The target is the ATP-dependent Clp protease adapter protein ClpS, from Actinomycetes.

Target sequence: MGDTHATGGSTALASQAAASRAAAENPKWQVVVWDDPVNLMNYVEYVFRKHFGYTQDHSRTLMLRVHHEGKAVVATRSKERAEADVQALHGYGLQATMRPEARG

Starting binder sequence: MSEEERLFRRMAALFDEIMERHGLTPDVSKAELIRIIKSYAEYQEIWRALQERRGRVEGRFYDSFRRRILEFLAERYPRYLDFEDD

All structures and binding effects described here were computed, and experiments would be needed to confirm them.

The first mutant carried L70→N, which was predicted to weaken binding greatly. In the starting design, which served as the template, L70 on the binder's fourth helix lay against target V38 and L40. Asparagine is similar in size but polar, and probably a poor partner for these hydrophobic side chains. The mutant could not be placed reliably on the target.

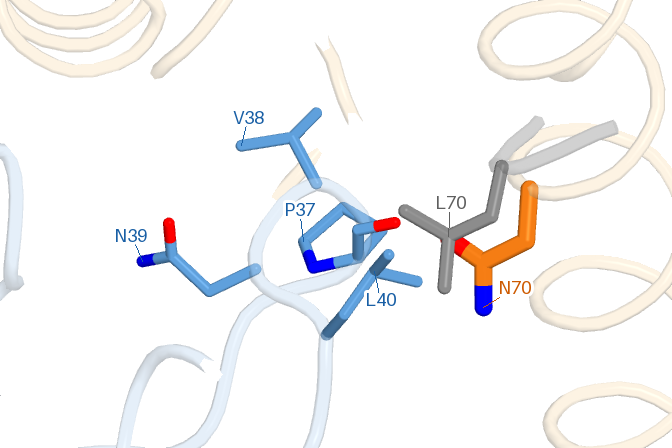
L70→N beside target P37, V38, N39 and L40, with the old side chain gray, the new one orange and target residues blue. In every panel, a dashed line is a polar contact in that particular model; the text goes by what most predictions agree on, which may be fewer bonds.

With Q44→F and Y80→V together, predicted affinity was far lower. Q44, on the binder's third helix, had hydrogen-bonded to target Q95, and Y80, in a loop, to the backbone of target V38. Neither new side chain can form such a bond, but no dependable complex emerged to show which change mattered.

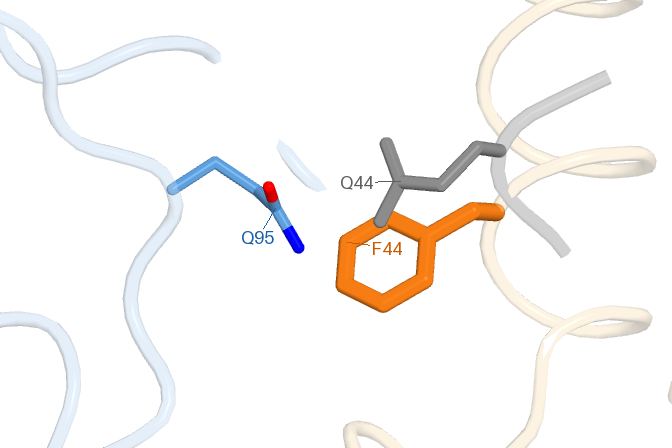
Q44→F with target Q95.

Y80→M on its own underperformed badly in silico. Methionine lacks the hydroxyl that tyrosine offered to the backbone of target V38. That bond may have mattered in this particular template, although the binding mode was too uncertain to tell.

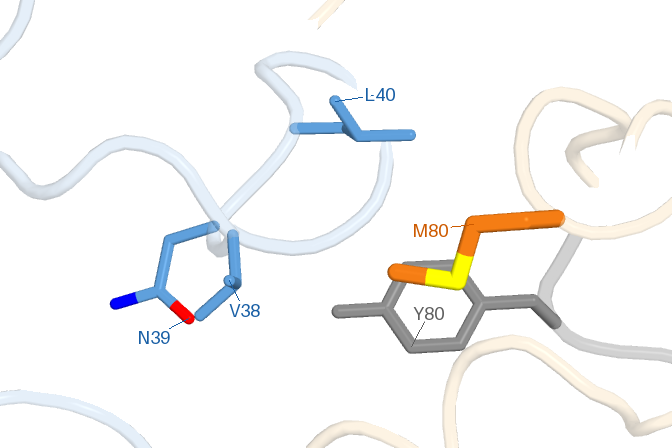
Y80→M near target V38, N39 and L40.

The pair E20→A and Q51→M was predicted to strengthen binding. Position 20, on the binder's first helix, had no lasting contact with the target in either form. On the third helix, Q51 had hydrogen-bonded to the backbone of target D35, which methionine only grazed. Binder R66 gained a hydrogen bond to the backbone of target P37, while binder M11, K30 and R35 lost interactions. These shifts did not clearly explain the gain. The mutant became the template.

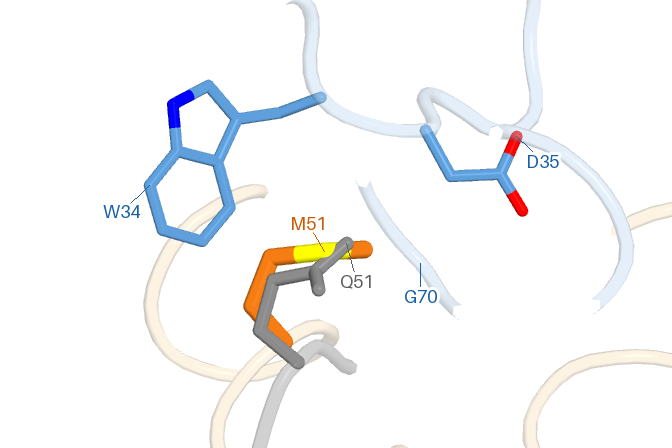
Q51→M with target W34, D35 and G70.

Combining I34→V with L50→E was predicted to destabilize the complex severely. I34, on the binder's second helix, had touched target G93, and L50, on the third, had covered target P37. Valine shortens the reach of the first, and glutamate puts a charge against a nonpolar ring close to acidic target residues. Either could have been responsible, and no trustworthy arrangement of the two chains was found.

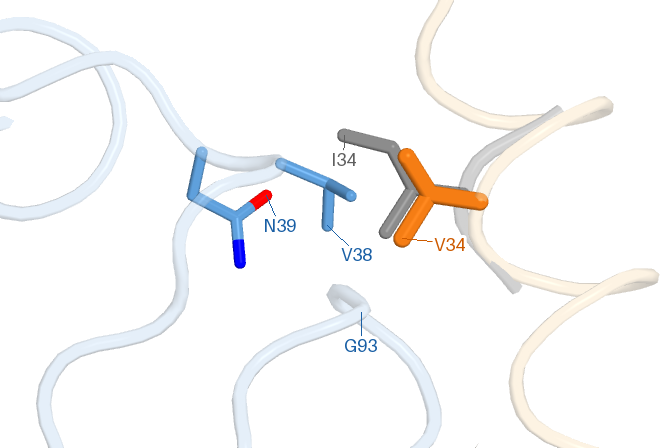
I34→V near target V38, N39 and G93.

Next came K30→P, and predicted affinity was higher. The lysine had rested against target L40 and Y43, whereas proline made no persistent contact. Binder I34 now reached target Y43, though binder R66 lost its hydrogen bond to the backbone of target D36. Proline is often well tolerated at the start of a helix, and here it may have steadied the second helix while removing a charge from a hydrophobic surface. This change was carried into the template.

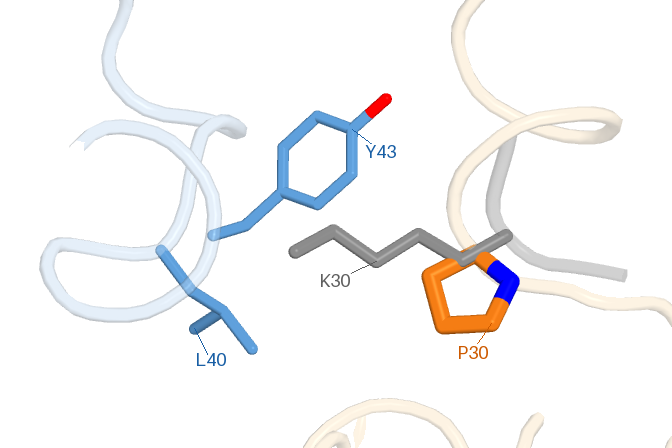
K30→P with target L40 and Y43.

A mutant with both I34→L and Y80→M outperformed the template in silico. Leucine kept the contacts with target Y43 and G93 and added V38. Methionine gave up the bond to the backbone of target V38 but stayed against L40. Binder M11, P30 and L73 gained contacts with target V38, Y43 and L40, respectively, while binder Y62 and L70 lost interactions. Fuller nonpolar packing may explain the gain. Y80→M had fared badly alone in the starting design, so its effect apparently depended on the surrounding sequence. Both changes joined the template.

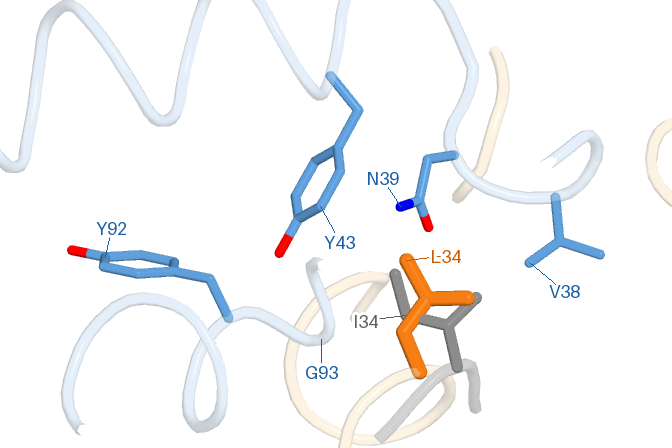
I34→L among target V38, N39, Y43, Y92 and G93.

P30→S together with R54→K was predicted to weaken binding. Serine still touched target Y43. Lysine, on the third helix, preserved arginine's salt bridge to target D35 and its hydrogen bond to the backbone of H67. Elsewhere, binder L70 regained target V38 and binder L73 left target L40. With so much conserved, the contacts offered little explanation.

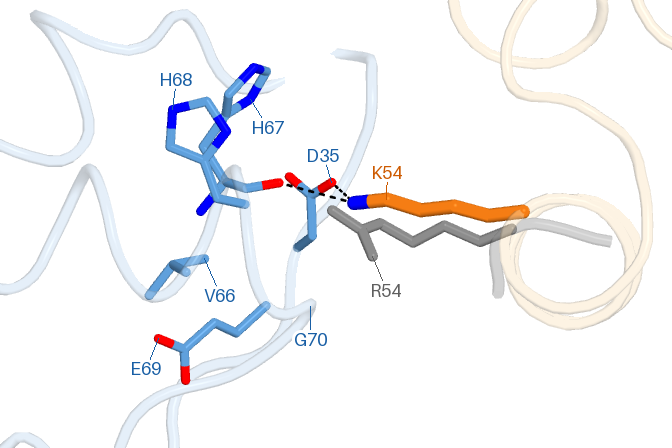
R54→K with target D35, V66, H67, H68, E69 and G70.

Predicted affinity fell steeply when the binder received Y43→F and Q44→M. These neighbours on the third helix had both made polar contacts: Y43 hydrogen-bonded to target D36 while lying against D36 and V38, and Q44 bonded to target Q95. Stripping away the hydroxyl and amide plausibly removed anchors that oriented the helix, and the mutant had no well-defined position on the target.

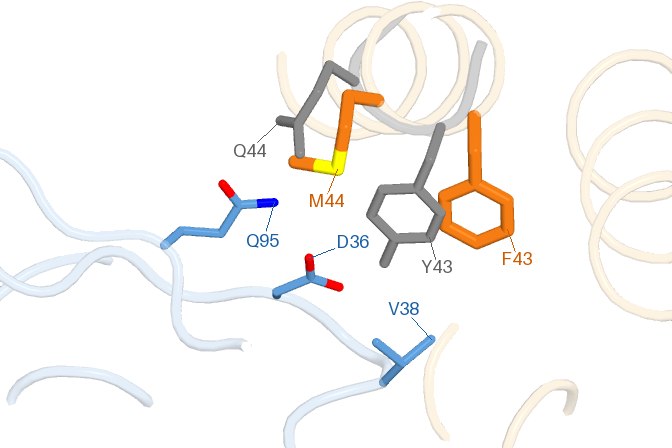
Y43→F and Q44→M with target D36, V38 and Q95, the mutant being overlaid on the template's pose.

The single change F65→W underperformed in silico. Both aromatic side chains sat against target P37 from the binder's fourth helix. The larger ring brought no new partner and may have fitted less comfortably, but the contacts did not reveal the cause.

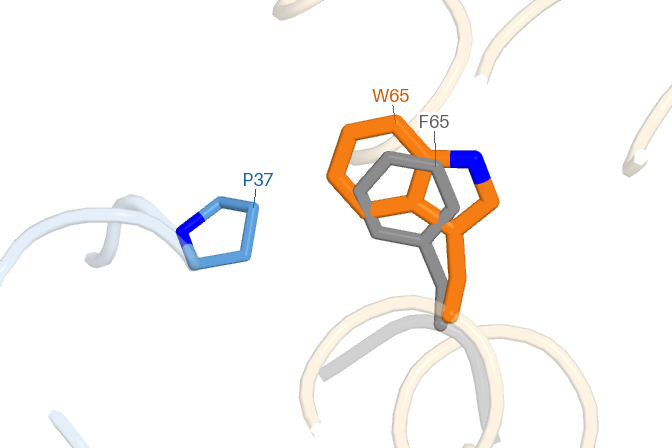
F65→W with target P37.

Pairing F15→W with Y43→F in the binder was predicted to destabilize the complex greatly. Tryptophan, on the first helix, kept phenylalanine's contact with target V38. F43 touched target D36, P37 and V38 but could not hydrogen-bond to D36. Binder Q44, W47 and M51 lost their holds on target Q95, W34 and D35, respectively, despite new backbone bonds from the fourth helix. Both mutants lacking this hydroxyl had fared badly, which suggested that it mattered, although it was never removed alone.

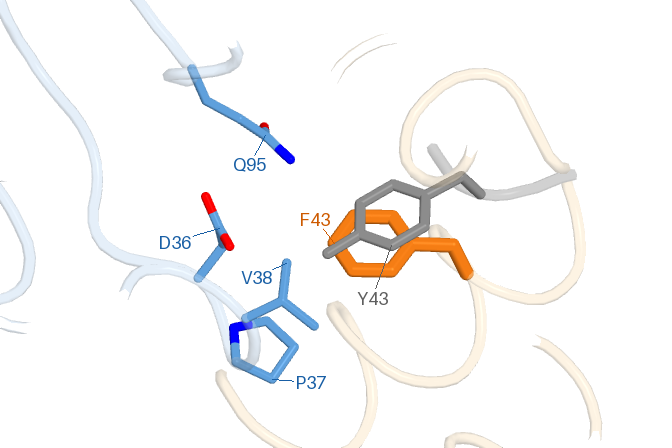
Binder Y43→F with target D36, P37, V38 and Q95.

For R66→E, predicted affinity was much lower. From the fourth helix, arginine had formed a salt bridge with target D35, hydrogen-bonded to H67 and leaned on P37. Glutamate retained the P37 contact but brought a negative charge close to D35. Turning attraction into repulsion was the likely cause.

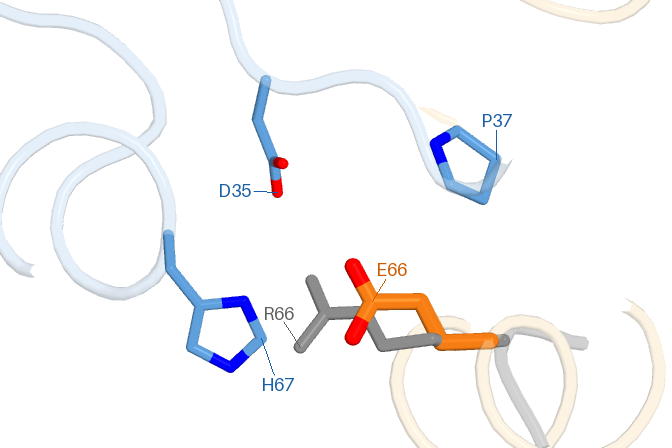
R66→E with target D35, P37 and H67.

W47→Y and F83→I were jointly predicted to weaken binding. On the third helix, tyrosine preserved tryptophan's hydrogen bond to the backbone of target D35 and its contacts with D36 and Q95, but missed W34. In the binder's terminal loop, isoleucine held target Y43 and Y46 but not N42. Binder L34, Q44 and M51 also lost contacts. Each smaller side chain covered less of the target, so both may have contributed.

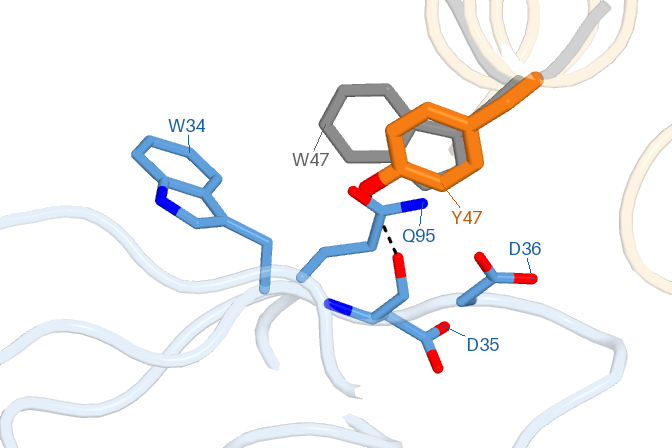
W47→Y with target W34, D35, D36 and Q95.

The mutant bearing P30→F and L73→F underperformed by a wide margin in silico. F30 touched target L40 as well as Y43, but F73, on the fourth helix, lost leucine's contacts with target V38 and L40. Binder L34 also left target G93, and binder W47 left target W34. The bulky rings may have disturbed the fit around this hydrophobic patch.

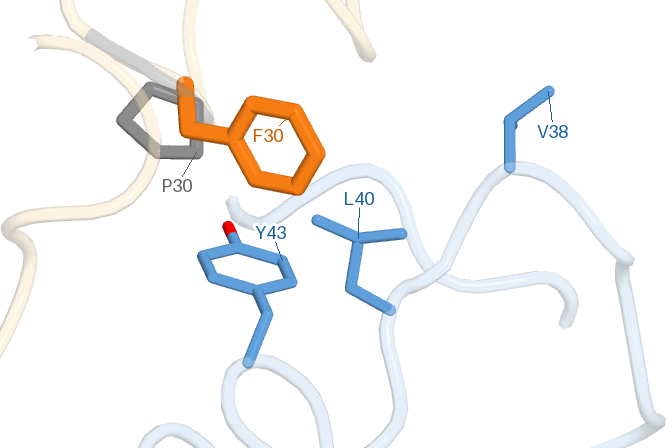
P30→F with target V38, L40 and Y43.

After F15→P, predicted affinity was about the same. Proline lost the contact with target V38, which binder L70 picked up, and binder L73 and L81 slipped away from target L40. The ring at position 15 therefore seemed dispensable, even though proline usually strains the middle of a helix. The template was left as it was.

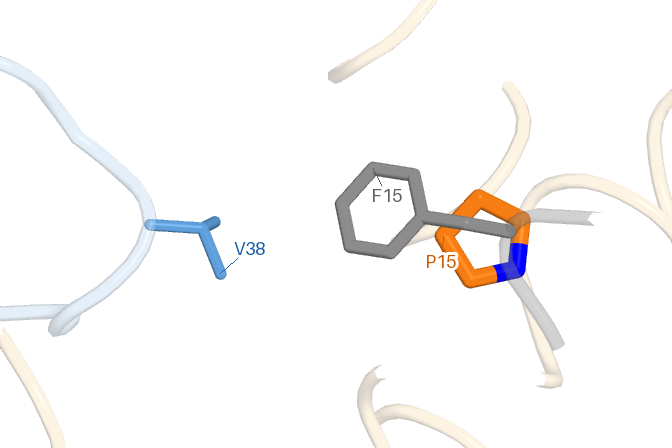
F15→P with target V38.

Making W47→L and M51→Y together was predicted to weaken binding sharply. Leucine touched target D36 and P37 but lost W34, Q95 and the hydrogen bond to the D35 backbone. Tyrosine merely brushed target W34, D35 and D36, and binder M11 and L73 lost their nonpolar contacts. An aromatic ring one helical turn away apparently could not stand in for the tryptophan.

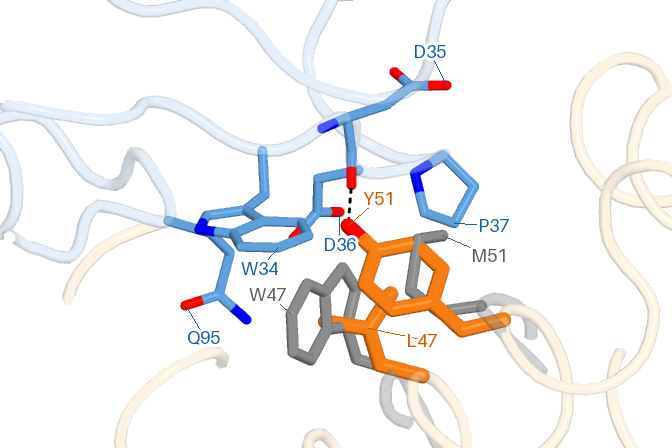
W47→L and M51→Y with target W34, D35, D36, P37 and Q95.

L34→T gave a far lower predicted affinity. Threonine made a hydrogen bond to the backbone of target Y92, but gave up leucine's contacts with V38, Y43 and G93. Binder I69 and L73 also lost touch with target V38. Together with the earlier valine mutant, this suggested that position 34 needed a longer hydrophobic side chain, for which a new polar bond was poor compensation.

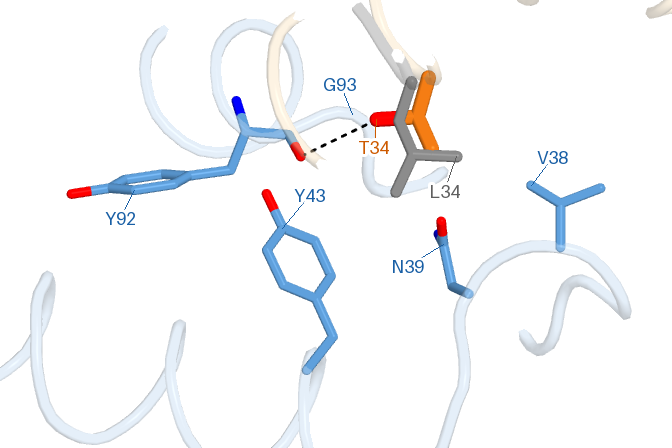
L34→T with target V38, N39, Y43, Y92 and G93.

F65→Q combined with L73→R was predicted to destabilize the complex. The original side chains had covered target P37, V38 and L40, and neither polar replacement stayed in contact. Binder F8 and M11 gained contact with target P37, but binder L50 lost it and I69 lost target V38. Reduced nonpolar coverage by the fourth helix probably accounted for the decline.

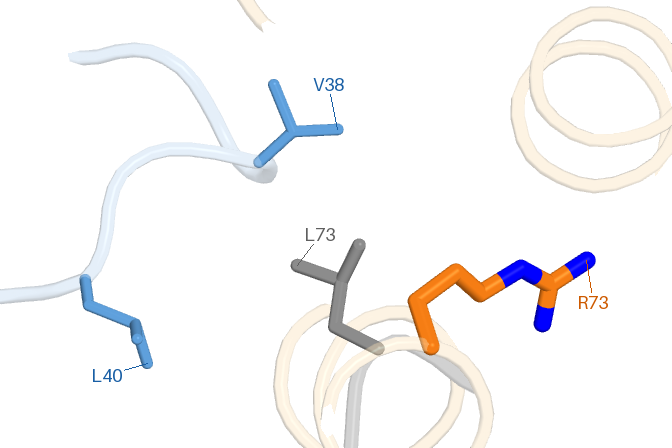
L73→R with target V38 and L40.

The best design overall was the template carrying E20→A, K30→P, I34→L, Q51→M and Y80→M. It had a confidently modelled interface and far outperformed the starting design in silico.

Final binder sequence: MSEEERLFRRMAALFDEIMARHGLTPDVSPAELLRIIKSYAEYQEIWRALMERRGRVEGRFYDSFRRRILEFLAERYPRMLDFEDD

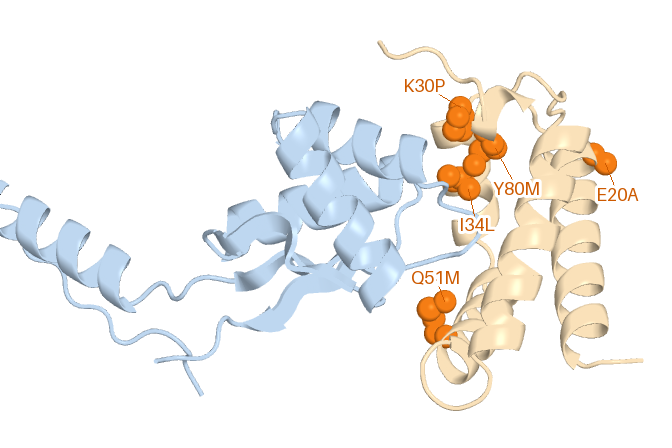
The whole final complex, with the target pale blue, the binder pale orange and side chains that differ from the start as orange spheres.

The predictions favor a binder that surrounds the target loop from D35 to L40, meeting its acidic and hydrophobic parts with matching chemistry. Target P37 was covered by binder L50 and F65, and target V38 and L40 by aliphatic side chains including L34, I69, L70 and L73. Binder P30 and F83 extended this surface onto target Y43. For the acidic part, the models favor positive charge, with binder R54 and R66 at target D35 and binder K38 at target D36. They also favor tryptophan at binder position 47, spanning target W34, D36 and Q95, and the hydrogen bonds of binder Y43 and Q44, though the evidence for these three came from paired changes.

The predictions argue against negative charge near target D35, polar or short side chains against target P37, V38 and L40, and extra bulk at binder positions 65 and probably 73. Binder position 15 could give up its ring, whereas methionine at 80 was favorable only in the company of other changes.